# Side-chain changes in a minibinder against a Chlamydia double zinc ribbon protein

A loop phenylalanine stands out in this site on the double zinc ribbon domain-containing protein from Chlamydia pecorum, a surface that also offers prolines, tryptophans and several charged side chains.

Target sequence: MMRLGSLFFKLLFPKLCYGCQGEGALLCQRCLGMLRCISSEGRCSRCFGGLSYQESHVCSRCASLSKIHMHCIFPLTAVALSLYKNVCWGKALAREVFAVHIRKQWEILGLVPEGLLYTAPELKELAQALCIKNLRYSALWRKKRLWESCSKEKSLHLLSPFPLTWRQRAWLENNAPGSVWITSVFLPEEQL

Starting 64-residue minibinder: MEELKRLLDKYKKPEDAIEFADEFLKENRGSDDYLEYQEVTDEFLYKKFGVDASIVFHLRMSKQ

In silico complex, binder last:
């Protein structure tokens, strides 16, 4: 009876992979293996764009930004995007996989977040999984007074689904009291 | 900001709301409130239409 009911339930409600929708697991080994972080090597520390061989750390377009740093975690692939949607839908396994990859990239870059803000409401649970202390939702405009009250010596960390535009980063340059590190979940490949 | 939400709420399809938002933001590119309009739009699209609409909107904004 229990075996028959369990089989019937599995036939009606199969586990589907968060990455590829394949039956059998919530995250199959193929999709997990395809989830690769982007190397920051050869990329501008301000916009994450490719550097020419004559540029060392910051591209010429970003030379006017002194306080704003940005990096991207994943390429915008179908697997990564599908997994991201499951993070937004509150799936704990998907969230933890993203959190692990983001923390590894922070370790590689030597980043130790002192406070983590997020730019979109769907990132709340992921941000909580990444940093417990001083977590606050931040809308750039609605949190202007927060930025004005921050110590100039305190670095702030932002989590965003996509890279902040030049206009957004310029706003932070003019309004943030100190350095701001931006972690973008994705780098869209057509951003040229 | 409540007016922007009201105008966005007129649309039943996410595609139409995103097109309206795109035109609204183009007309208001010089506004001191531009970034807030962008954020409010994203939050509204996410709340009403879900993450797919939010992603499409983000991709459009990243290309400007």
């Amino acid at each position: 009876m229990m075996r028959l009911g369990s089989l019937f339930f599995k036939l009606l409600f199969p586990k589907l992979c968060y990455g590829c929708q394949g039956e059998g697991a919530l995250l199959c080994q193929r999709c997990l293996g395809m989830l690769r972080c982007i190397s920051s090597e050869g990329r501008c520390s301000r916009c994450f764009g490719g550097l020419s061989y004559q540029e060392s750390h910051v591209c010429s377009r970003c030379a006017s930004l002194s306080k704003i740093h940005m990096h991207c975690i994943f390429p915008l692939t179908a697997v990564a995007l599908s997994l991201y949607k499951n993070v937004c839908w509150g799936k704990a396994l998907a969230r933890e996989v993203f959190a692990v990859h983001i923390r590894k990239q922070w370790e590689i870059l030597g980043l130790v977040p002192e406070g983590l803000l997020y730019t979109a409401p769907e990132l709340k649970e992921l941000a909580q999984a990444l940093c417990i202390k001083n977590l606050r939702y931040s809308a750039l405009w609605r949190k202007k007074r927060l930025w004005e009250s921050c110590s100039k010596e305190k670095s702030l960390h932002l989590l965003s689904p996509f890279p902040l535009t030049w206009r957004q980063r310029a706003w932070l340059e003019n309004n943030a009291p100190g350095s701001v590190w931006i972690t973008s979940v994705f780098l869209p490949e057509e951003q040229l | 900001m409540e007016e922007l939400k009201r105008l966005l709420d007129k649309y039943k399809k996410p595609e139409d709301a995103i097109e309206f938002a795109d035109e609204f933001l183009k007309e208001n590119r010089g506004s001191d409130d531009y970034l807030e309009y962008q954020e409010v739009t994203d939050e509204f699209l996410y709340k009403k239409f879900g993450v797919d609409a939010s992603i499409v909107f983000h991709l459009r904004m990243s290309k400007q």

All structures and outcomes here were computed, and none was measured in an assay.

In the starting model, binder helix 4 lay against that phenylalanine, Phe162, and the target helix carrying Lys85. Binder helix 3 reached target Glu122, Arg142 and Trp171. Each mutant added one change to the running best and was compared with it. Residues numbered above 64 always belong to the target.

## Helix 4 and the start of helix 3

With Val51→Trp in the binder, the complex was predicted to be far less stable. Valine had rested against target Lys85, Cys88 and Trp89, whereas the mutant could not be placed reliably on the target. The indole was probably too bulky for that space.

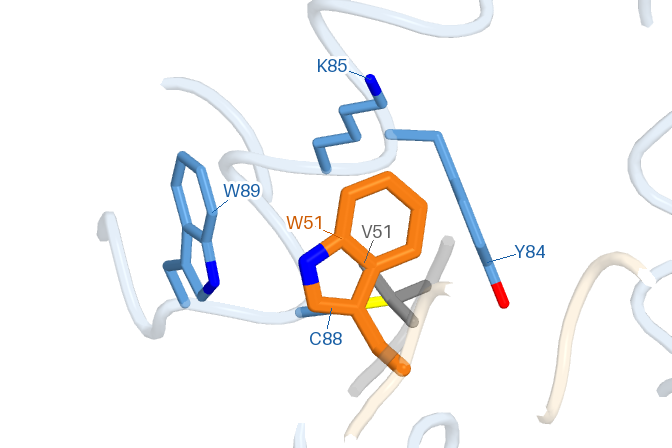
Val51→Trp beside target Tyr84, Lys85, Cys88 and Trp89, with the old side chain gray, the new one orange and target residues blue. Here and below, any dashes link polar atoms that lie close in one sampled model; the text counts only contacts that most of the models share.

When Tyr34→Trp was made, modelled recognition of the target was essentially unaltered. Either ring leaned on target Arg167, so the larger one apparently added nothing useful. The starting design remained the running best.

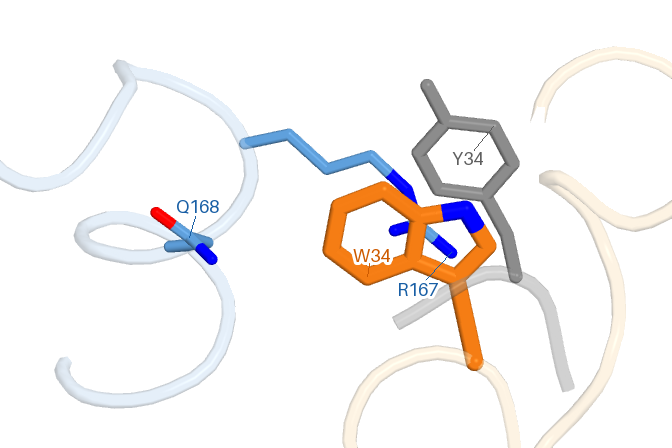
Tyr34→Trp with target Arg167 and Gln168.

As for Ser62→Leu, the binder ended up with better predicted binding. Serine had only grazed target Thr165 and Gln191, while leucine settled against Phe162, Pro163 and Pro188. Covering that nonpolar patch is the likely benefit, though contacts also shifted elsewhere. Binder Glu39 gained hydrogen bonds to Trp141, Asp42 no longer sat close to Glu122, and Tyr46 lost its hydrogen bond to the Cys88 backbone. Leu62 was carried forward.

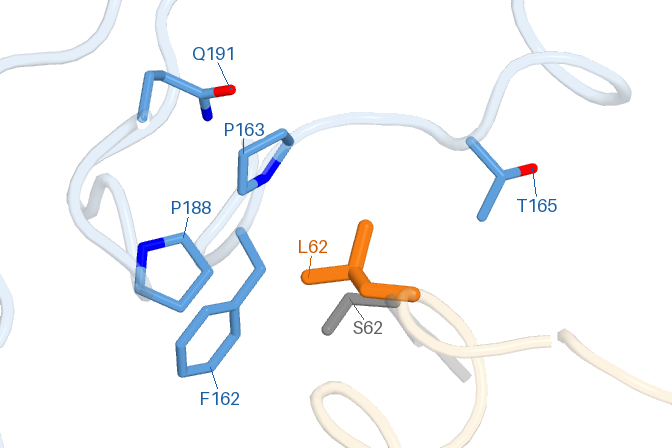
Ser62→Leu with target Phe162, Pro163, Thr165, Pro188 and Gln191.

Asp52→Trp was expected to lower affinity. It traded a salt bridge with target Lys85 for packing against Leu81, and binder Glu39 lost its hold on Leu140 and its hydrogen bonds to Trp141 while pairing with Arg142. The added nonpolar contact evidently did not repay those losses.

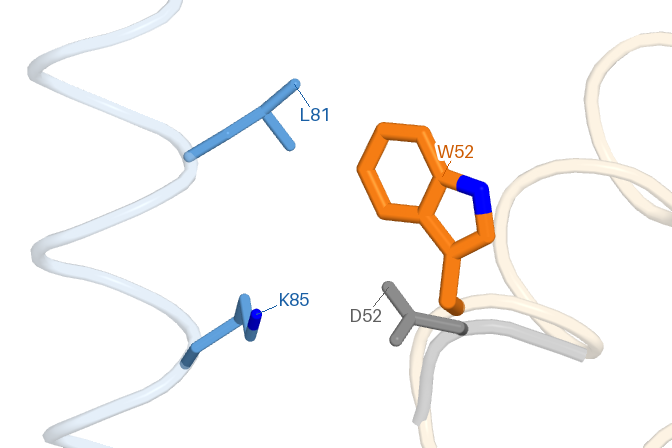
Asp52→Trp with target Leu81 and Lys85.

Once the binder acquired Leu62→Ala, the computed complex was less stable. Alanine fell short of target Phe162, Pro163 and Pro188, and binder Leu59 also lost contact with Phe162. This suggests that position 62 needed leucine's reach as well as its nonpolar character, and leucine stayed.

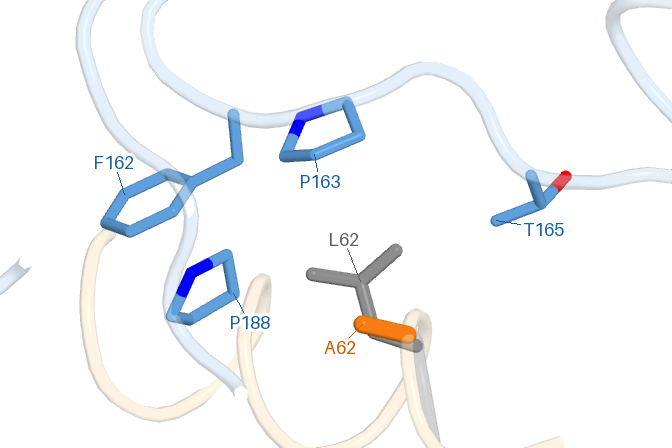
Leu62→Ala with target Phe162, Pro163, Thr165 and Pro188.

After Ile55→Gln, predicted recognition deteriorated sharply. Isoleucine had touched target Leu81 and Phe162, but the mutant gave no trustworthy bound arrangement. A plausible reason is the cost of burying a polar amide against hydrophobic side chains.

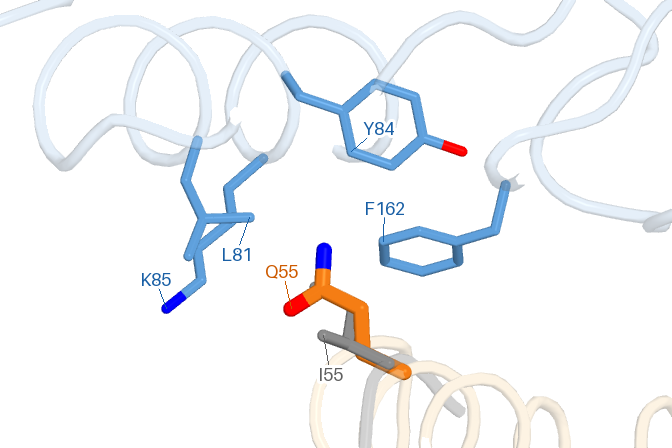
Ile55→Gln with target Leu81, Tyr84, Lys85 and Phe162.

## Around target Arg167, Arg142 and Glu122

In the case of Arg29→Gln, the binder was predicted to bind about as well as before. A backbone hydrogen bond to target Arg167 survived, as one might expect of a contact that does not use the binder's side chain. The change was not kept.

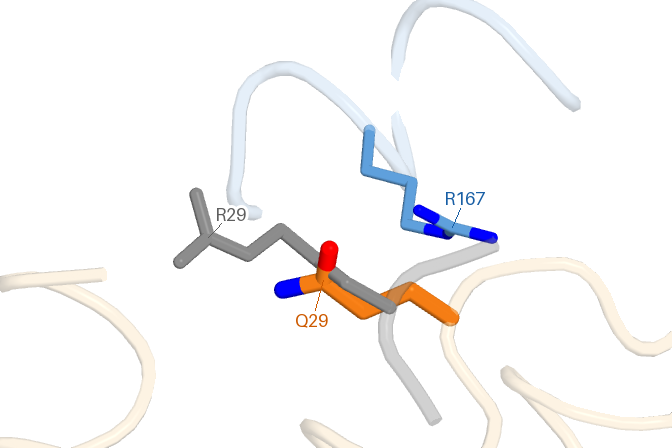
Arg29→Gln with target Arg167.

Glu39→Leu was expected to reduce affinity. Glutamate had lain along target Leu140, Trp141 and Arg142, hydrogen bonding to Trp141 and its backbone. Leucine touched only Ala139, and its side chain cannot accept hydrogen bonds, which probably explains the loss. Like charges also drew close, with binder Arg29 near Arg167 and Asp42 near Glu122.

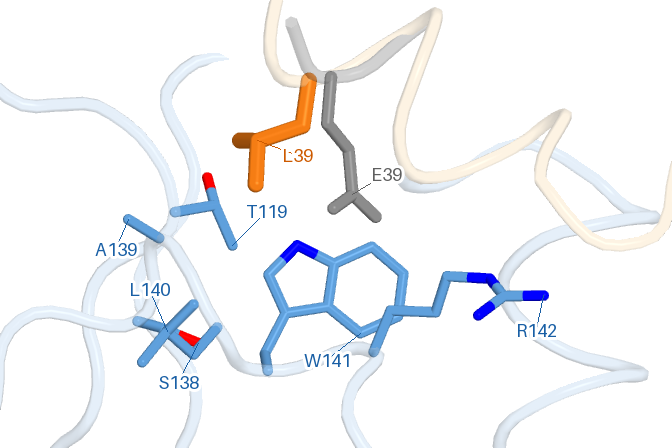
Glu39→Leu with target Ala139, Leu140, Trp141 and Arg142.

With Ser54→Ala, the complex was predicted to be more stable. Both residues merely brushed target Glu122, so direct contacts do not explain the gain. Binder His58 picked up a hydrogen bond to Glu122, and Glu39 exchanged its Trp141 hydrogen bonds for a salt bridge with Arg142. Against that, Asp42 came near Glu122 again and Leu62 lost Pro188. Alanine's preference for helices may have helped. This mutant became the running best.

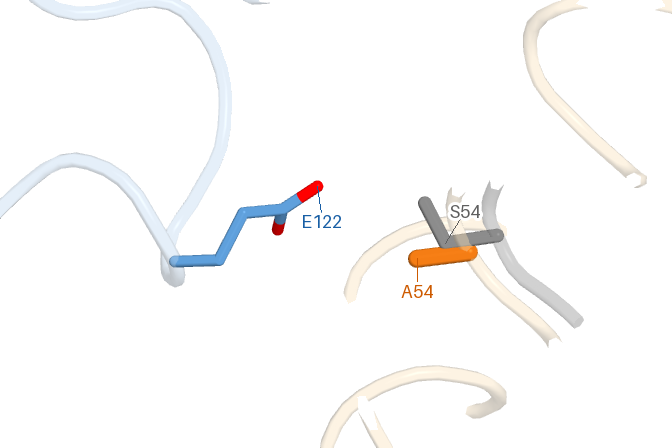
Ser54→Ala with target Glu122.

## The binder's loops and the start of helix 4

When Lys12→Glu was made, computed recognition continued much as before. Neither residue made lasting contact with the target, which likely explains why reversing the charge mattered so little. Lys12 stayed.

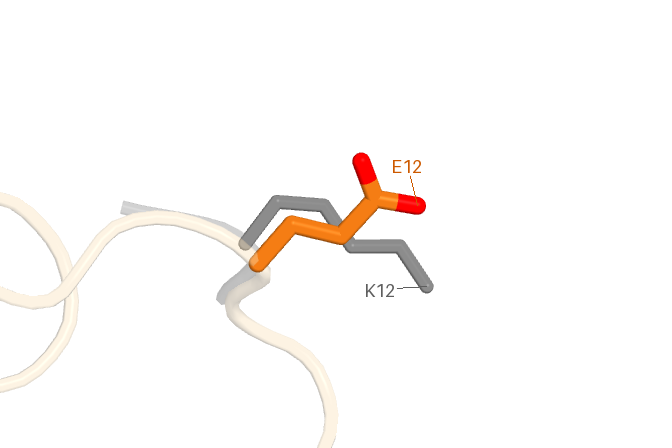
Lys12→Glu, with no target residue near enough to draw.

As for Ser31→Ala, modelled binding ended up about the same. Serine had only skimmed target Arg167 and alanine had no steady partner, so there seemed little to lose. Serine was retained.

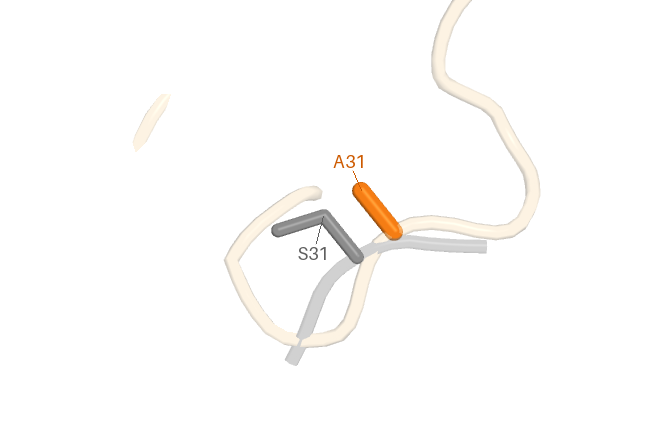
Ser31→Ala, with no target residue within drawing range.

Val51→Pro was expected to leave affinity intact. Proline kept valine's contacts with target Cys88 and Trp89 and gave up Lys85, against which binder Asp52 now packed. Read alongside the tryptophan mutant, this suggests that position 51 suited compact nonpolar residues. The running best kept valine.

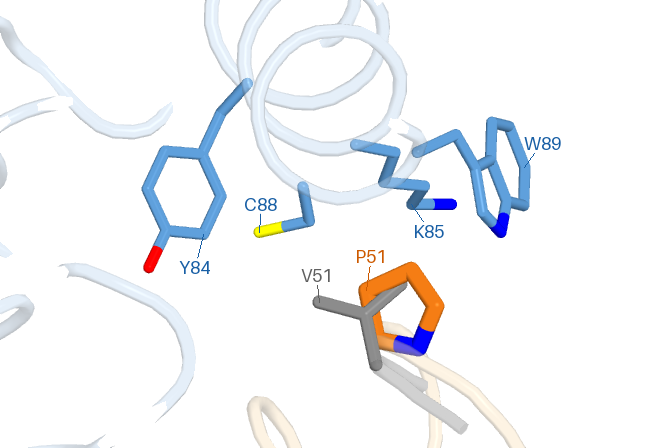
Val51→Pro with target Tyr84, Lys85, Cys88 and Trp89.

## Helix 3 and the loop leading into it

Once the binder acquired Asp42→Ala, the modelled complex was more stable. Aspartate had held a negative charge near target Glu122. Alanine made no persistent contact, so relief of repulsion is the simplest reading. Elsewhere, binder Ser31 gained a backbone hydrogen bond to Arg167, Glu43 hydrogen bonded to Tyr137, and Asp52 packed against Lys85. Ala42 joined Ala54 and Leu62 in the running best.

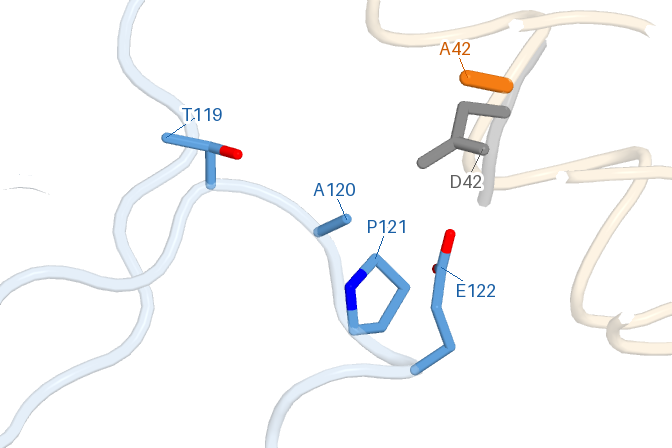
Asp42→Ala with target Thr119, Ala120, Pro121 and Glu122.

When Glu39→Leu was made in this newer background, predicted recognition deteriorated again. Here glutamate had hydrogen bonded to the backbone of target Leu140, Trp141 and Arg142 and formed a salt bridge with Arg142. Leucine kept only packing against Trp141, while binder Glu36 and Val40 came away from Arg142. Both attempts suggest that this target loop is better matched by a carboxylate than by a hydrocarbon.

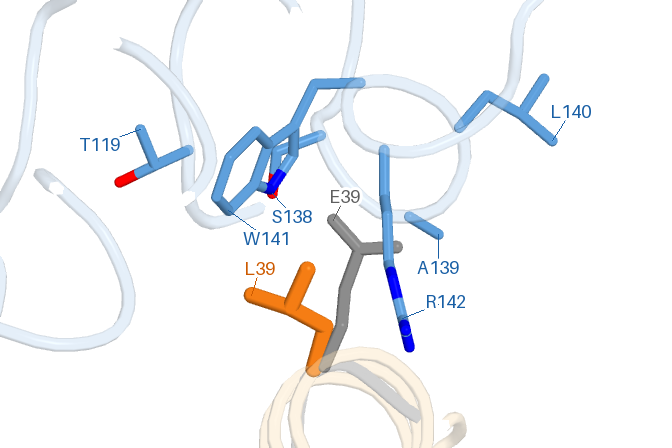
Glu39→Leu with target Ser138, Ala139, Leu140, Trp141 and Arg142.

For Arg29→Lys, predicted binding came out about level, and arginine stayed. The backbone hydrogen bond to target Arg167 persisted, as it had with glutamine, again implying that the side chain mattered little.

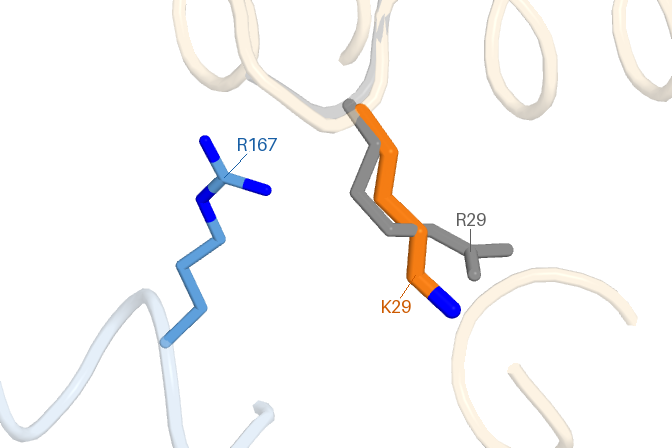
Arg29→Lys with target Arg167.

Asp32→Glu was expected to leave affinity roughly unchanged, and it was not carried forward. Aspartate had made a backbone hydrogen bond to target Lys144, while glutamate had no stable contact. That bond presumably contributed little.

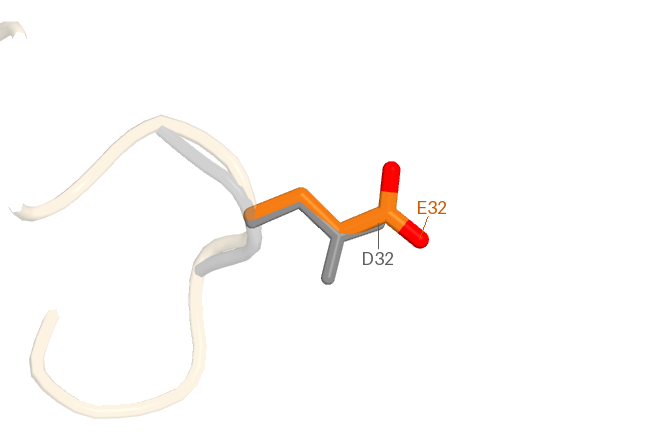
Asp32→Glu, with no target residue close enough to show.

With Leu35→Ala, the complex was computed to be far less stable. Leucine had nestled among target Trp141, Arg167, Gln168 and Trp171, whereas alanine touched only Arg142. Binder Ser31 also lost its bond to Arg167, and Glu36 and Val40 lost contact with Arg142. The leucine probably anchored this end of helix 3 and held its neighbours in position.

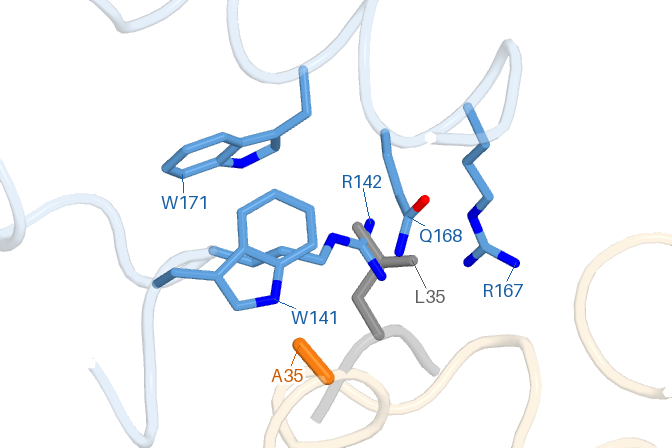
Leu35→Ala with target Trp141, Arg142, Arg167, Gln168 and Trp171.

## The whole interface

The best design overall combined Asp42→Ala, Ser54→Ala and Ser62→Leu, and its predicted binding ranked far above that of the start.

Final sequence: MEELKRLLDKYKKPEDAIEFADEFLKENRGSDDYLEYQEVTAEFLYKKFGVDAAIVFHLRMLKQ

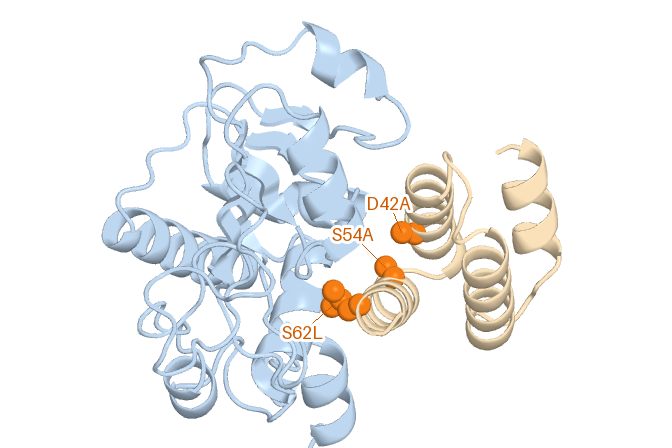
The final complex, with the target pale blue, the binder pale orange and the side chains that differ from the start as orange spheres.

Against this target, the predictions favored substantial aliphatic side chains at the binder's apparent anchors: Leu35 against target Trp141 and Trp171, Ile55 against Leu81 and Phe162, and Leu62 over Phe162, Pro163 and Pro188. Position 51 called for something compact, with valine and proline doing about equally well. Acids were favored where they had partners, Glu39 at the target's Leu140 to Arg142 loop and Asp52 at Lys85. Near target Glu122, alanine was preferred at both 42 and 54.

The same predictions argued against tryptophan at 51 or 52, a polar amide at 55, trimming 35 or 62 to alanine, leucine in place of Glu39, and an acid at 42 facing Glu122. They were largely indifferent to the changes tried at binder positions 12, 29, 31, 32 and 34.